# Changing a minibinder against a Spirulina YbjN domain-containing protein

The target is a YbjN domain-containing protein from Spirulina, possibly just one domain of it: MTLFDLVVETLKTDDWSFNIVEPGETIAFGITLDSGQFRCYFCVDDENDCIQLVTVMPAAAPAEKFAPLCEFICRANYGLPLGGLAIDLTDGEMQYKTSISLHDVPANMNMIRNLMYPNFTMVDLYFPALMKIVYGDVDPETMMAIIDQQLEDEDDEDEDDDFLNDHFSPHDLN

The starting design is an 82-residue minibinder: RVLRPLTKEEIEQAKEILKRAGLEPKDIKEGDTVHLKIIKGEEINYQSVKVDENGEFDFQPVSDEEAEELEKSKSVLTIPLN

Backbone model:
């Protein structure tokens, strides 16, 4: 089974609708996230045993915003453990990319899922930030601080989820 | 394509979508315009969005000439409506 075939089988198994754009190389699909709708591309290189997932932001940046966006992307990428933001300075297209190298590694469907879900999670976090810089003229350092605060608040919500588990314990054994 | 005003329900749906995409009226500089590509089924409707004197989003259809230019632009935010 090629890596391309593995991506196709993972998408079928998980009930994704997709189109093969270039047989053996490129698969396209769309996703609806909380922050919007996005075009996604799996780019498979079976010769070099690598897979990349690209999620394209549904608006390109105008040239006058390139400098603040490059600063923001640099700040955001510095701390990212998986994938990163990119901007094409020829046309302002922005992307989030996750990738994996599988040279001499037996690959499985969970590796494909691990390219997908962290990508989508980060897109939902960063796309609104990109839009505030593009249209709202928010300073990149200020926007990065807002993102950092949002990440801290999400960690606190995980602790609060334990509160709900306490709610189910007390009444069952009498 | 169809260049028409949004209905009241479409305006409320578009406002919610813009908010989820990170854009509220306070986020738009006075004098700036956001261009939207509104997709509803097979209907495509291009809108310009500004902030009015009351601090609210004002949605206006673009002209046919503007729509032709926006079809070539990547700086248009695409919004699906139900």
């Amino acid at each position: 089974m090629t890596l391309f075939d593995l991506v196709v089988e993972t998408l079928k198994t998980d009930d994704w609708s997709f189109n093969i754009v270039e047989p053996g190389e490129t698969i396209a699909f769309g996703i609806t996230l909380d922050s919007g709708q996005f075009r996604c591309y799996f780019c498979v290189d079976d010769e070099n045993d690598c897979i990349q997932l690209v999620t394209v932001m549904p608006a390109a940046a105008p040239a006058e915003k390139f400098a603040p966006l490059c600063e923001f992307i640099c700040r955001a990428n510095y701390g990212l453990p998986l994938g990163g933001l990119a901007i094409d300075l020829t046309d302002g297209e922005m992307q989030y990319k996750t990738s994996i190298s599988l040279h001499d590694v037996p690959a499985n469907m969970n590796m494909i899922r691990n390219l997908m879900y962290p990508n989508f999670t980060m897109v939902d976090l960063y796309f609104p930030a990109l839009m505030k810089i593009v249209y709202g003229d928010v300073d990149p350092e200020t926007m990065m601080a807002i993102i950092d605060q949002q990440l801290e608040d999400e960690d606190d919500e995980d602790e609060d989820d334990d509160f709900l588990n306490d709610h189910f314990s007390p009444h069952d054994l009498n | 394509r169809v260049l028409r005003p949004l209905t009241k329900e479409e305006i409320e749906q578009a406002k919610e979508i813009l908010k989820r995409a990170g854009l509220e009226p306070k986020d738009i500089k006075e004098g700036d315009t956001v261009h939207l590509k509104i997709i509803k089924g097979e209907e495509i409707n291009y809108q310009s969005v500004k902030v009015d004197e009351n601090g609210e989003f004002d949605f206006q259809p673009v002209s046919d000439e503007e729509a032709e230019e926006l079809e070539k632009s990547k700086s248009v935010l695409t919004i699906p409506l139900n």

One side of the site is a target helix and the loop after it. The binder's Leu23, Ile28 and Val34 gather around target Tyr135, with Leu23 also reaching Met131. Target Lys132 forms a salt bridge with binder Asp27 and a hydrogen bond with the backbone of binder Gly22. On the other side, the binder's Lys74, Ser75 and Leu77 follow the target's Pro58–Ala60 loop, and its Pro80 rests on target Gln37.

All structures and outcomes here are computed rather than measured, so real binding may differ. Each mutant is built on, and compared with, the best design so far, called the working design.

## I28S and V76T

I28S with V76T, binder against the target: a predicted regression from the working design. Binder Ile28 lies against target Tyr135, whereas the small, polar serine finds no lasting contact. Binder position 76 only grazes the target as either valine or threonine. Nearby, binder Lys74 and Ser75 lose their hydrogen bonds to target Ala60, while binder Thr78 gains a backbone bond to target Pro58.

Lost hydrophobic cover on Tyr135 is a plausible cause, but the two changes cannot be separated. Neither is kept.

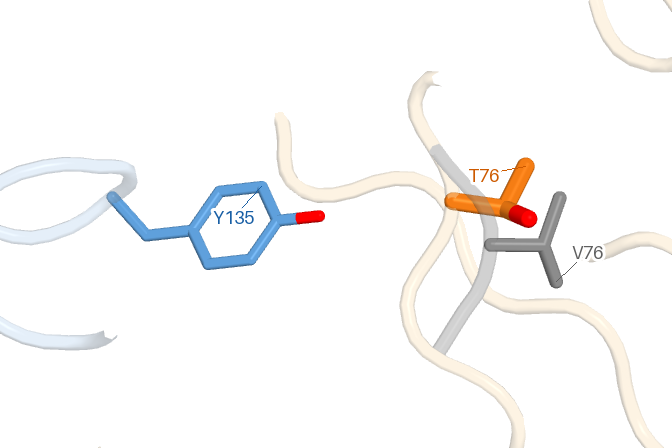
V76T near target Tyr135, with the old side chain in gray, the new one in orange and the target in blue. Throughout, dashed lines are the polar contacts of just the one model drawn; a bond that most other predictions lack is treated as absent in the text.

## K26E

One would expect the K26E mutant to bind about as tightly as the working design. Neither lysine nor glutamate at this binder loop position holds on to the target, which probably explains why reversing the charge matters so little. Lys26 stays.

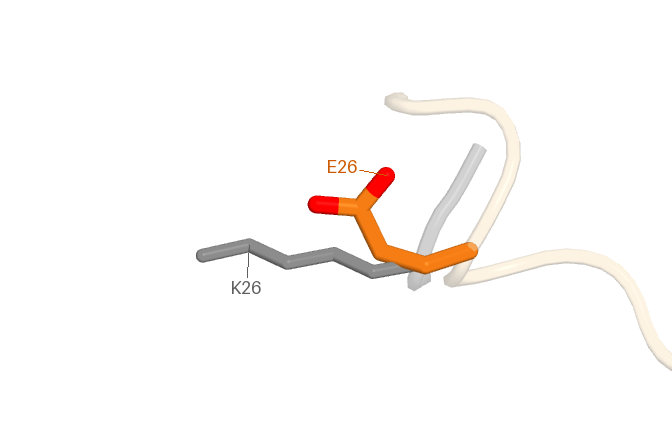
K26E, with no target residue close enough to draw.

## R20V and K74M

Owing to R20V and K74M, the complex is predicted to weaken greatly. Arg20, in the binder's first helix, forms a salt bridge with target Asp34, and binder Lys74 forms one with target Asp91. Valine and methionine have no charge to offer these acidic loop residues. That may be the cost, but the mutant cannot be placed reliably on the target, so its contacts are unknown. Both changes are dropped.

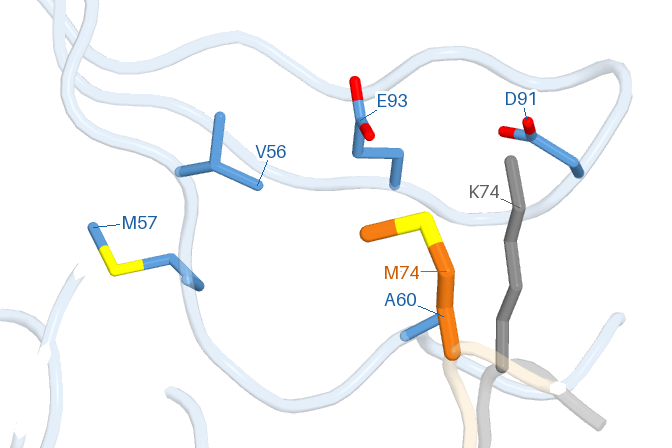
K74M with target Val56, Met57, Ala60, Asp91 and Glu93.

## K29R

The K29R mutant shows improved predicted binding. Lys29, in a binder loop, simply rests against target Asp137. Arginine lies along both Gly136 and Asp137, hydrogen-bonds to the backbone of target Val134, and pairs its own backbone with that of Tyr135. This closer fit at the end of the target helix seems to outweigh the nearby positive charge of target Lys65. K29R enters the working design.

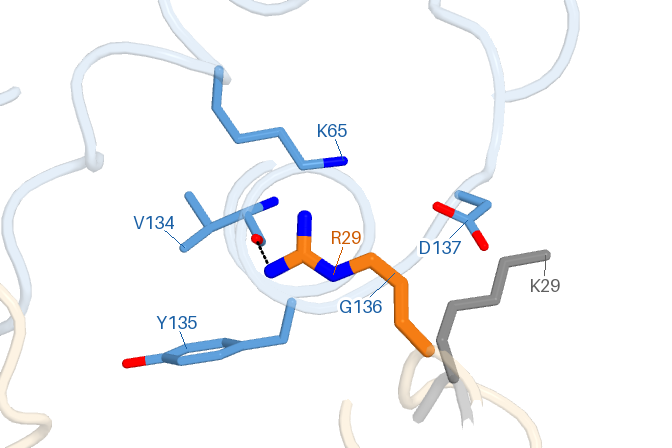
K29R with target Lys65 and Val134 through Asp137.

## R29N and P80K

Taken as a pair, R29N and P80K appear to strongly disfavor binding in the prediction. Binder Asn29 keeps the backbone bond to target Tyr135 and hydrogen-bonds to Asp137, though it gives up Val134. In the binder's fourth strand, Pro80 sits against target Gln37, whereas lysine only skims Gln37 and Thr32. Binder Ala21 also loses its contact with target Phe127.

Since position 29 remains well engaged, Lys80 is the likelier culprit, although it is never tested alone. The working design keeps Arg29 and Pro80.

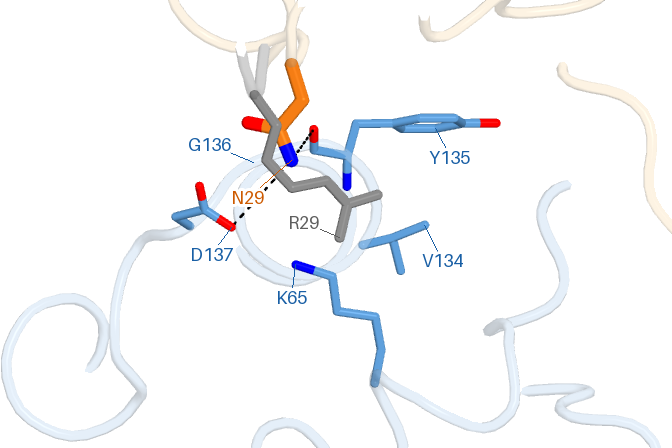
R29N with target Lys65 and Val134 through Asp137.

## A21T and R29W

When A21T and R29W are applied, modelled contact with the target weakens sharply, and no dependable bound arrangement emerges. Ala21, in the binder's first helix, lies against target Phe127. Threonine is branched and less comfortable in a helix, so it may spoil that fit. Tryptophan is rigid and bulky, and may be unable to follow the target backbone as Arg29 does. Either could be responsible, and neither is kept.

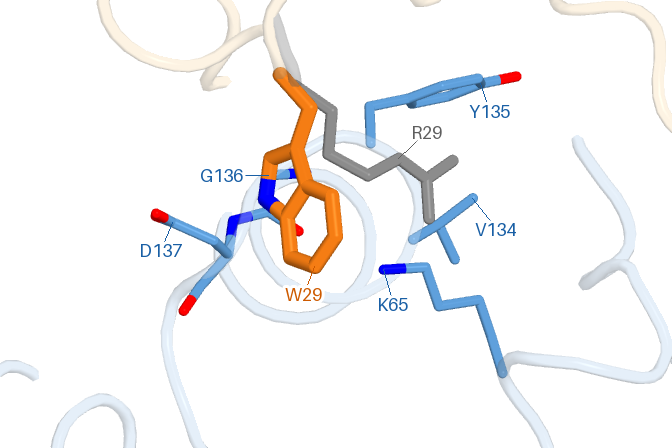
R29W with target Lys65 and Val134 through Asp137.

## A21L and P80E

A21L with P80E, set against the working design: a large predicted regression. Leucine adds bulk where binder Ala21 meets target Phe127, and glutamate puts a flexible, charged chain where the compact Pro80 ring meets target Gln37. The mutant's position is too uncertain to show new contacts, so crowding and lost packing are only inferences. Both changes are discarded.

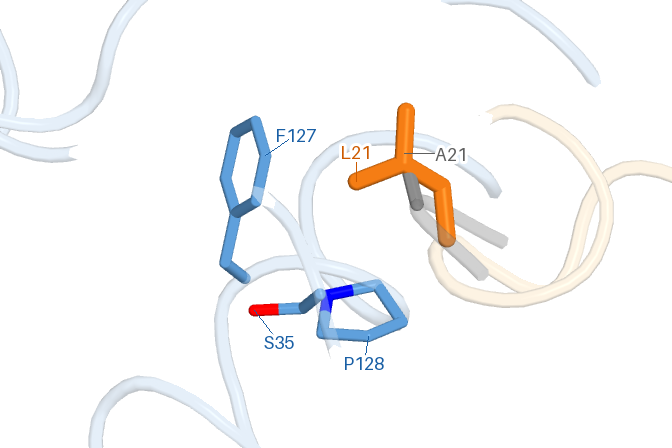
A21L with target Ser35, Phe127 and Pro128.

## L23Y and K74L

One would expect the mutant carrying L23Y and K74L to bind far more weakly than the working design. Binder Leu23 nestles against target Met131 and Tyr135, where a larger ring with a polar hydroxyl may not fit. Leucine at binder position 74 cannot form the salt bridge to target Asp91. Again there is no trustworthy complex to inspect and no way to divide the blame. The working design stands.

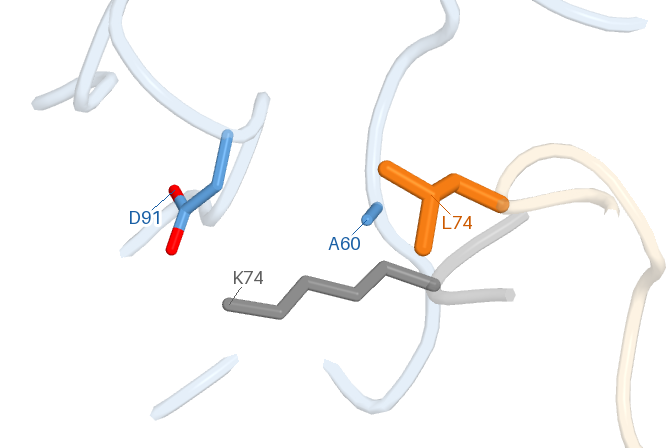
K74L with target Ala60 and Asp91.

## D64E

With D64E, the complex is predicted to hold much as before. Position 64, in the binder's second helix, makes no stable target contact with either acid. Binder Arg29 slips off target Gly136, at no evident cost. Asp64 stays.

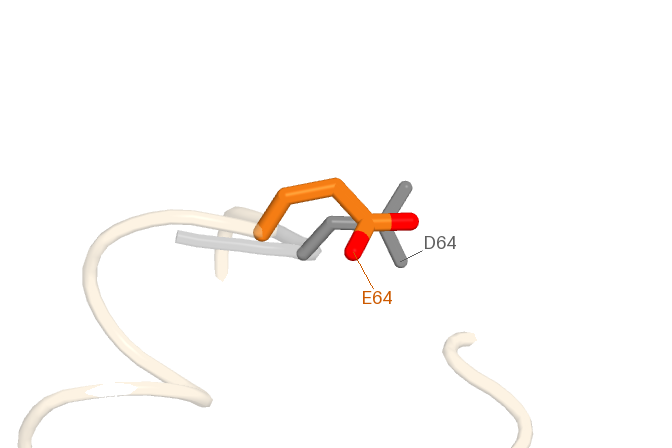
D64E, with no target residue near enough to show.

## S75Y

The S75Y mutant shows essentially unchanged predicted binding. In the working design, binder Ser75 only brushes the target, while tyrosine lays its ring along target Ala60, Ala61 and Pro62. Binder Ala21 loses touch with target Phe127, however, so the gain and the loss may cancel. The change is not carried forward.

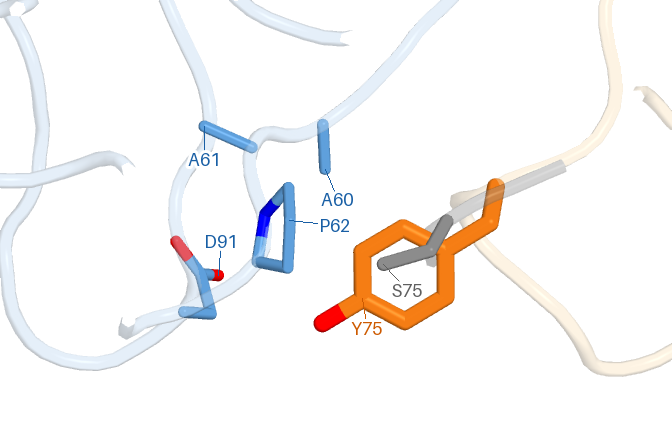
S75Y with target Ala60, Ala61, Pro62 and Asp91.

## R29S

Taken on its own, R29S appears to favor binding in the prediction. Binder Ser29 gives up arginine's bond to target Val134 but keeps the backbone pairing with Tyr135. It also hydrogen-bonds to the backbones of Tyr135 and Gly136, and to Asp137. A short hydroxyl seems well suited to the exposed polar groups where the target helix ends, and it brings no positive charge near target Lys65. Ser29 joins the working design.

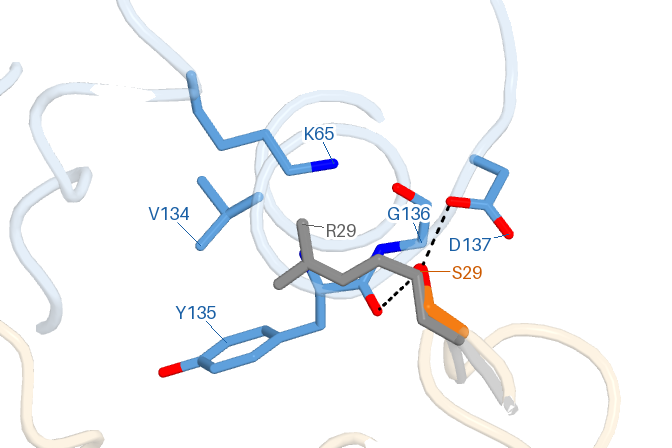
R29S with target Lys65 and Val134 through Asp137.

## S75N and P80V

When S75N and P80V are applied, contact with the target is expected to strengthen. Binder Asn75 settles against target Pro62, which serine only grazes. Binder Val80 keeps the contact with target Gln37, and valine generally suits a strand better than proline, which restricts the backbone and lacks an amide hydrogen. Either change or both could supply the gain, and both enter the working design.

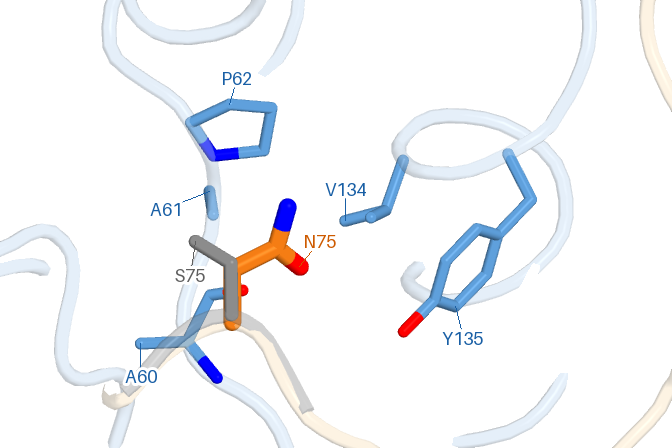
S75N with target Ala60, Ala61, Pro62, Val134 and Tyr135.

## V80L

V80L, binder against the target: a predicted step back from the working design. Both side chains rest on target Gln37, so the contacts do not explain the difference. Valine's compact shape and greater strand preference may matter. Val80 stays.

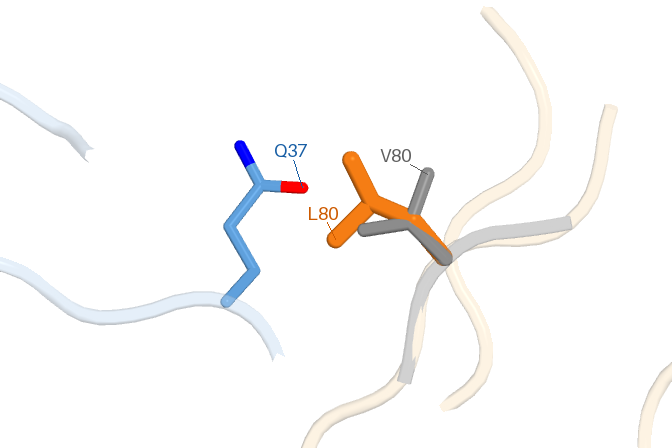
V80L with target Gln37.

## V34I and N75Q

One would expect the V34I and N75Q mutant to bind about as tightly as the working design. Ile34, in the binder's first strand, meets target Tyr135 as valine does. Binder Gln75 only skims target Pro62 and its surroundings, and neighboring Lys74 loses its hold on target Ala60 and Asp91. The contacts do not reveal why this costs so little, but it suggests that the Lys74 salt bridge is dispensable here. Neither change is adopted.

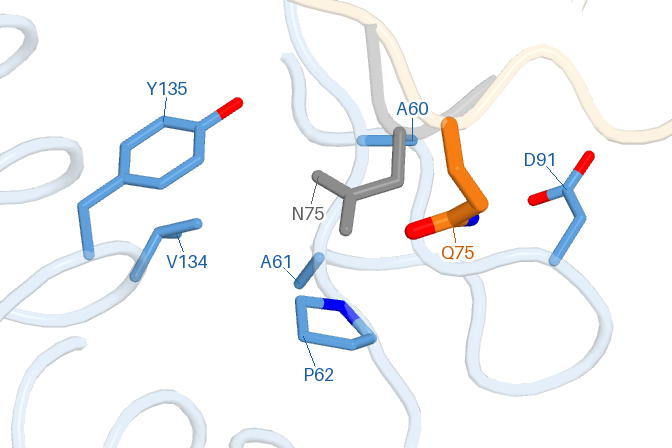
N75Q with target Ala60 through Pro62, Asp91, Val134 and Tyr135.

## A21K

Owing to A21K, the modelled complex weakens severely. Binder Lys21 still touches target Phe127, but across the interface binder Leu77 comes off target Pro58 and Ala59, and Lys74 no longer lies snugly against target Asp91. Accommodating the long, charged chain may shift the whole binder. Ala21 stays.

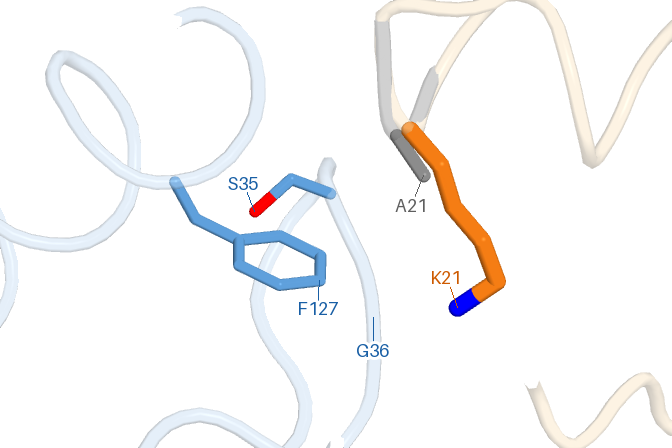
A21K with target Ser35, Gly36 and Phe127.

## The final design: K29S, S75N and P80V

The best design overall is the one reached with S75N and P80V, with Ser29 already in place. It is predicted to bind far better than the start, and its interface is modelled with confidence.

Its sequence is: RVLRPLTKEEIEQAKEILKRAGLEPKDISEGDTVHLKIIKGEEINYQSVKVDENGEFDFQPVSDEEAEELEKSKNVLTIVLN

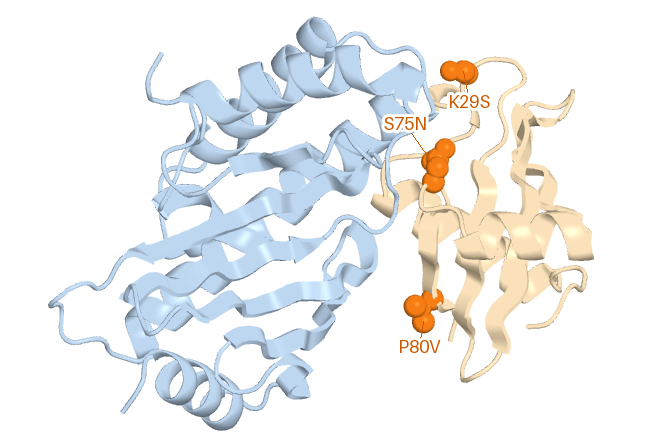
The whole final complex, with the target in pale blue, the binder in pale orange and side chains that differ from the start as orange spheres.

## What this target wants

Around the target helix, the predictions favor aliphatic side chains: binder Leu23 on Met131 and Tyr135, and Val34 on Tyr135. Binder Gly22 and Asp27 hold target Lys132. At binder position 29, a small, neutral hydrogen-bonding residue does best, with serine ahead of arginine and arginine ahead of lysine. Opposite target Phe127, the predictions favor keeping Ala21. Every mutant with something larger there fares far worse, although only lysine is tested alone.

Along the target's Pro58–Pro62 loop, the favored design pairs backbones through binder Lys74 and Thr78 and packs through Asn75 and Leu77. A compact, uncharged Val80 meets target Gln37.

The predictions argue against leucine at binder position 80. Less firmly, because these changes come only in pairs, they also argue against charge at 80, serine at 28, tyrosine at 23, tryptophan at 29 and hydrophobic replacements for Lys74. The changes tried at positions 26 and 64, which do not engage the target, make little predicted difference.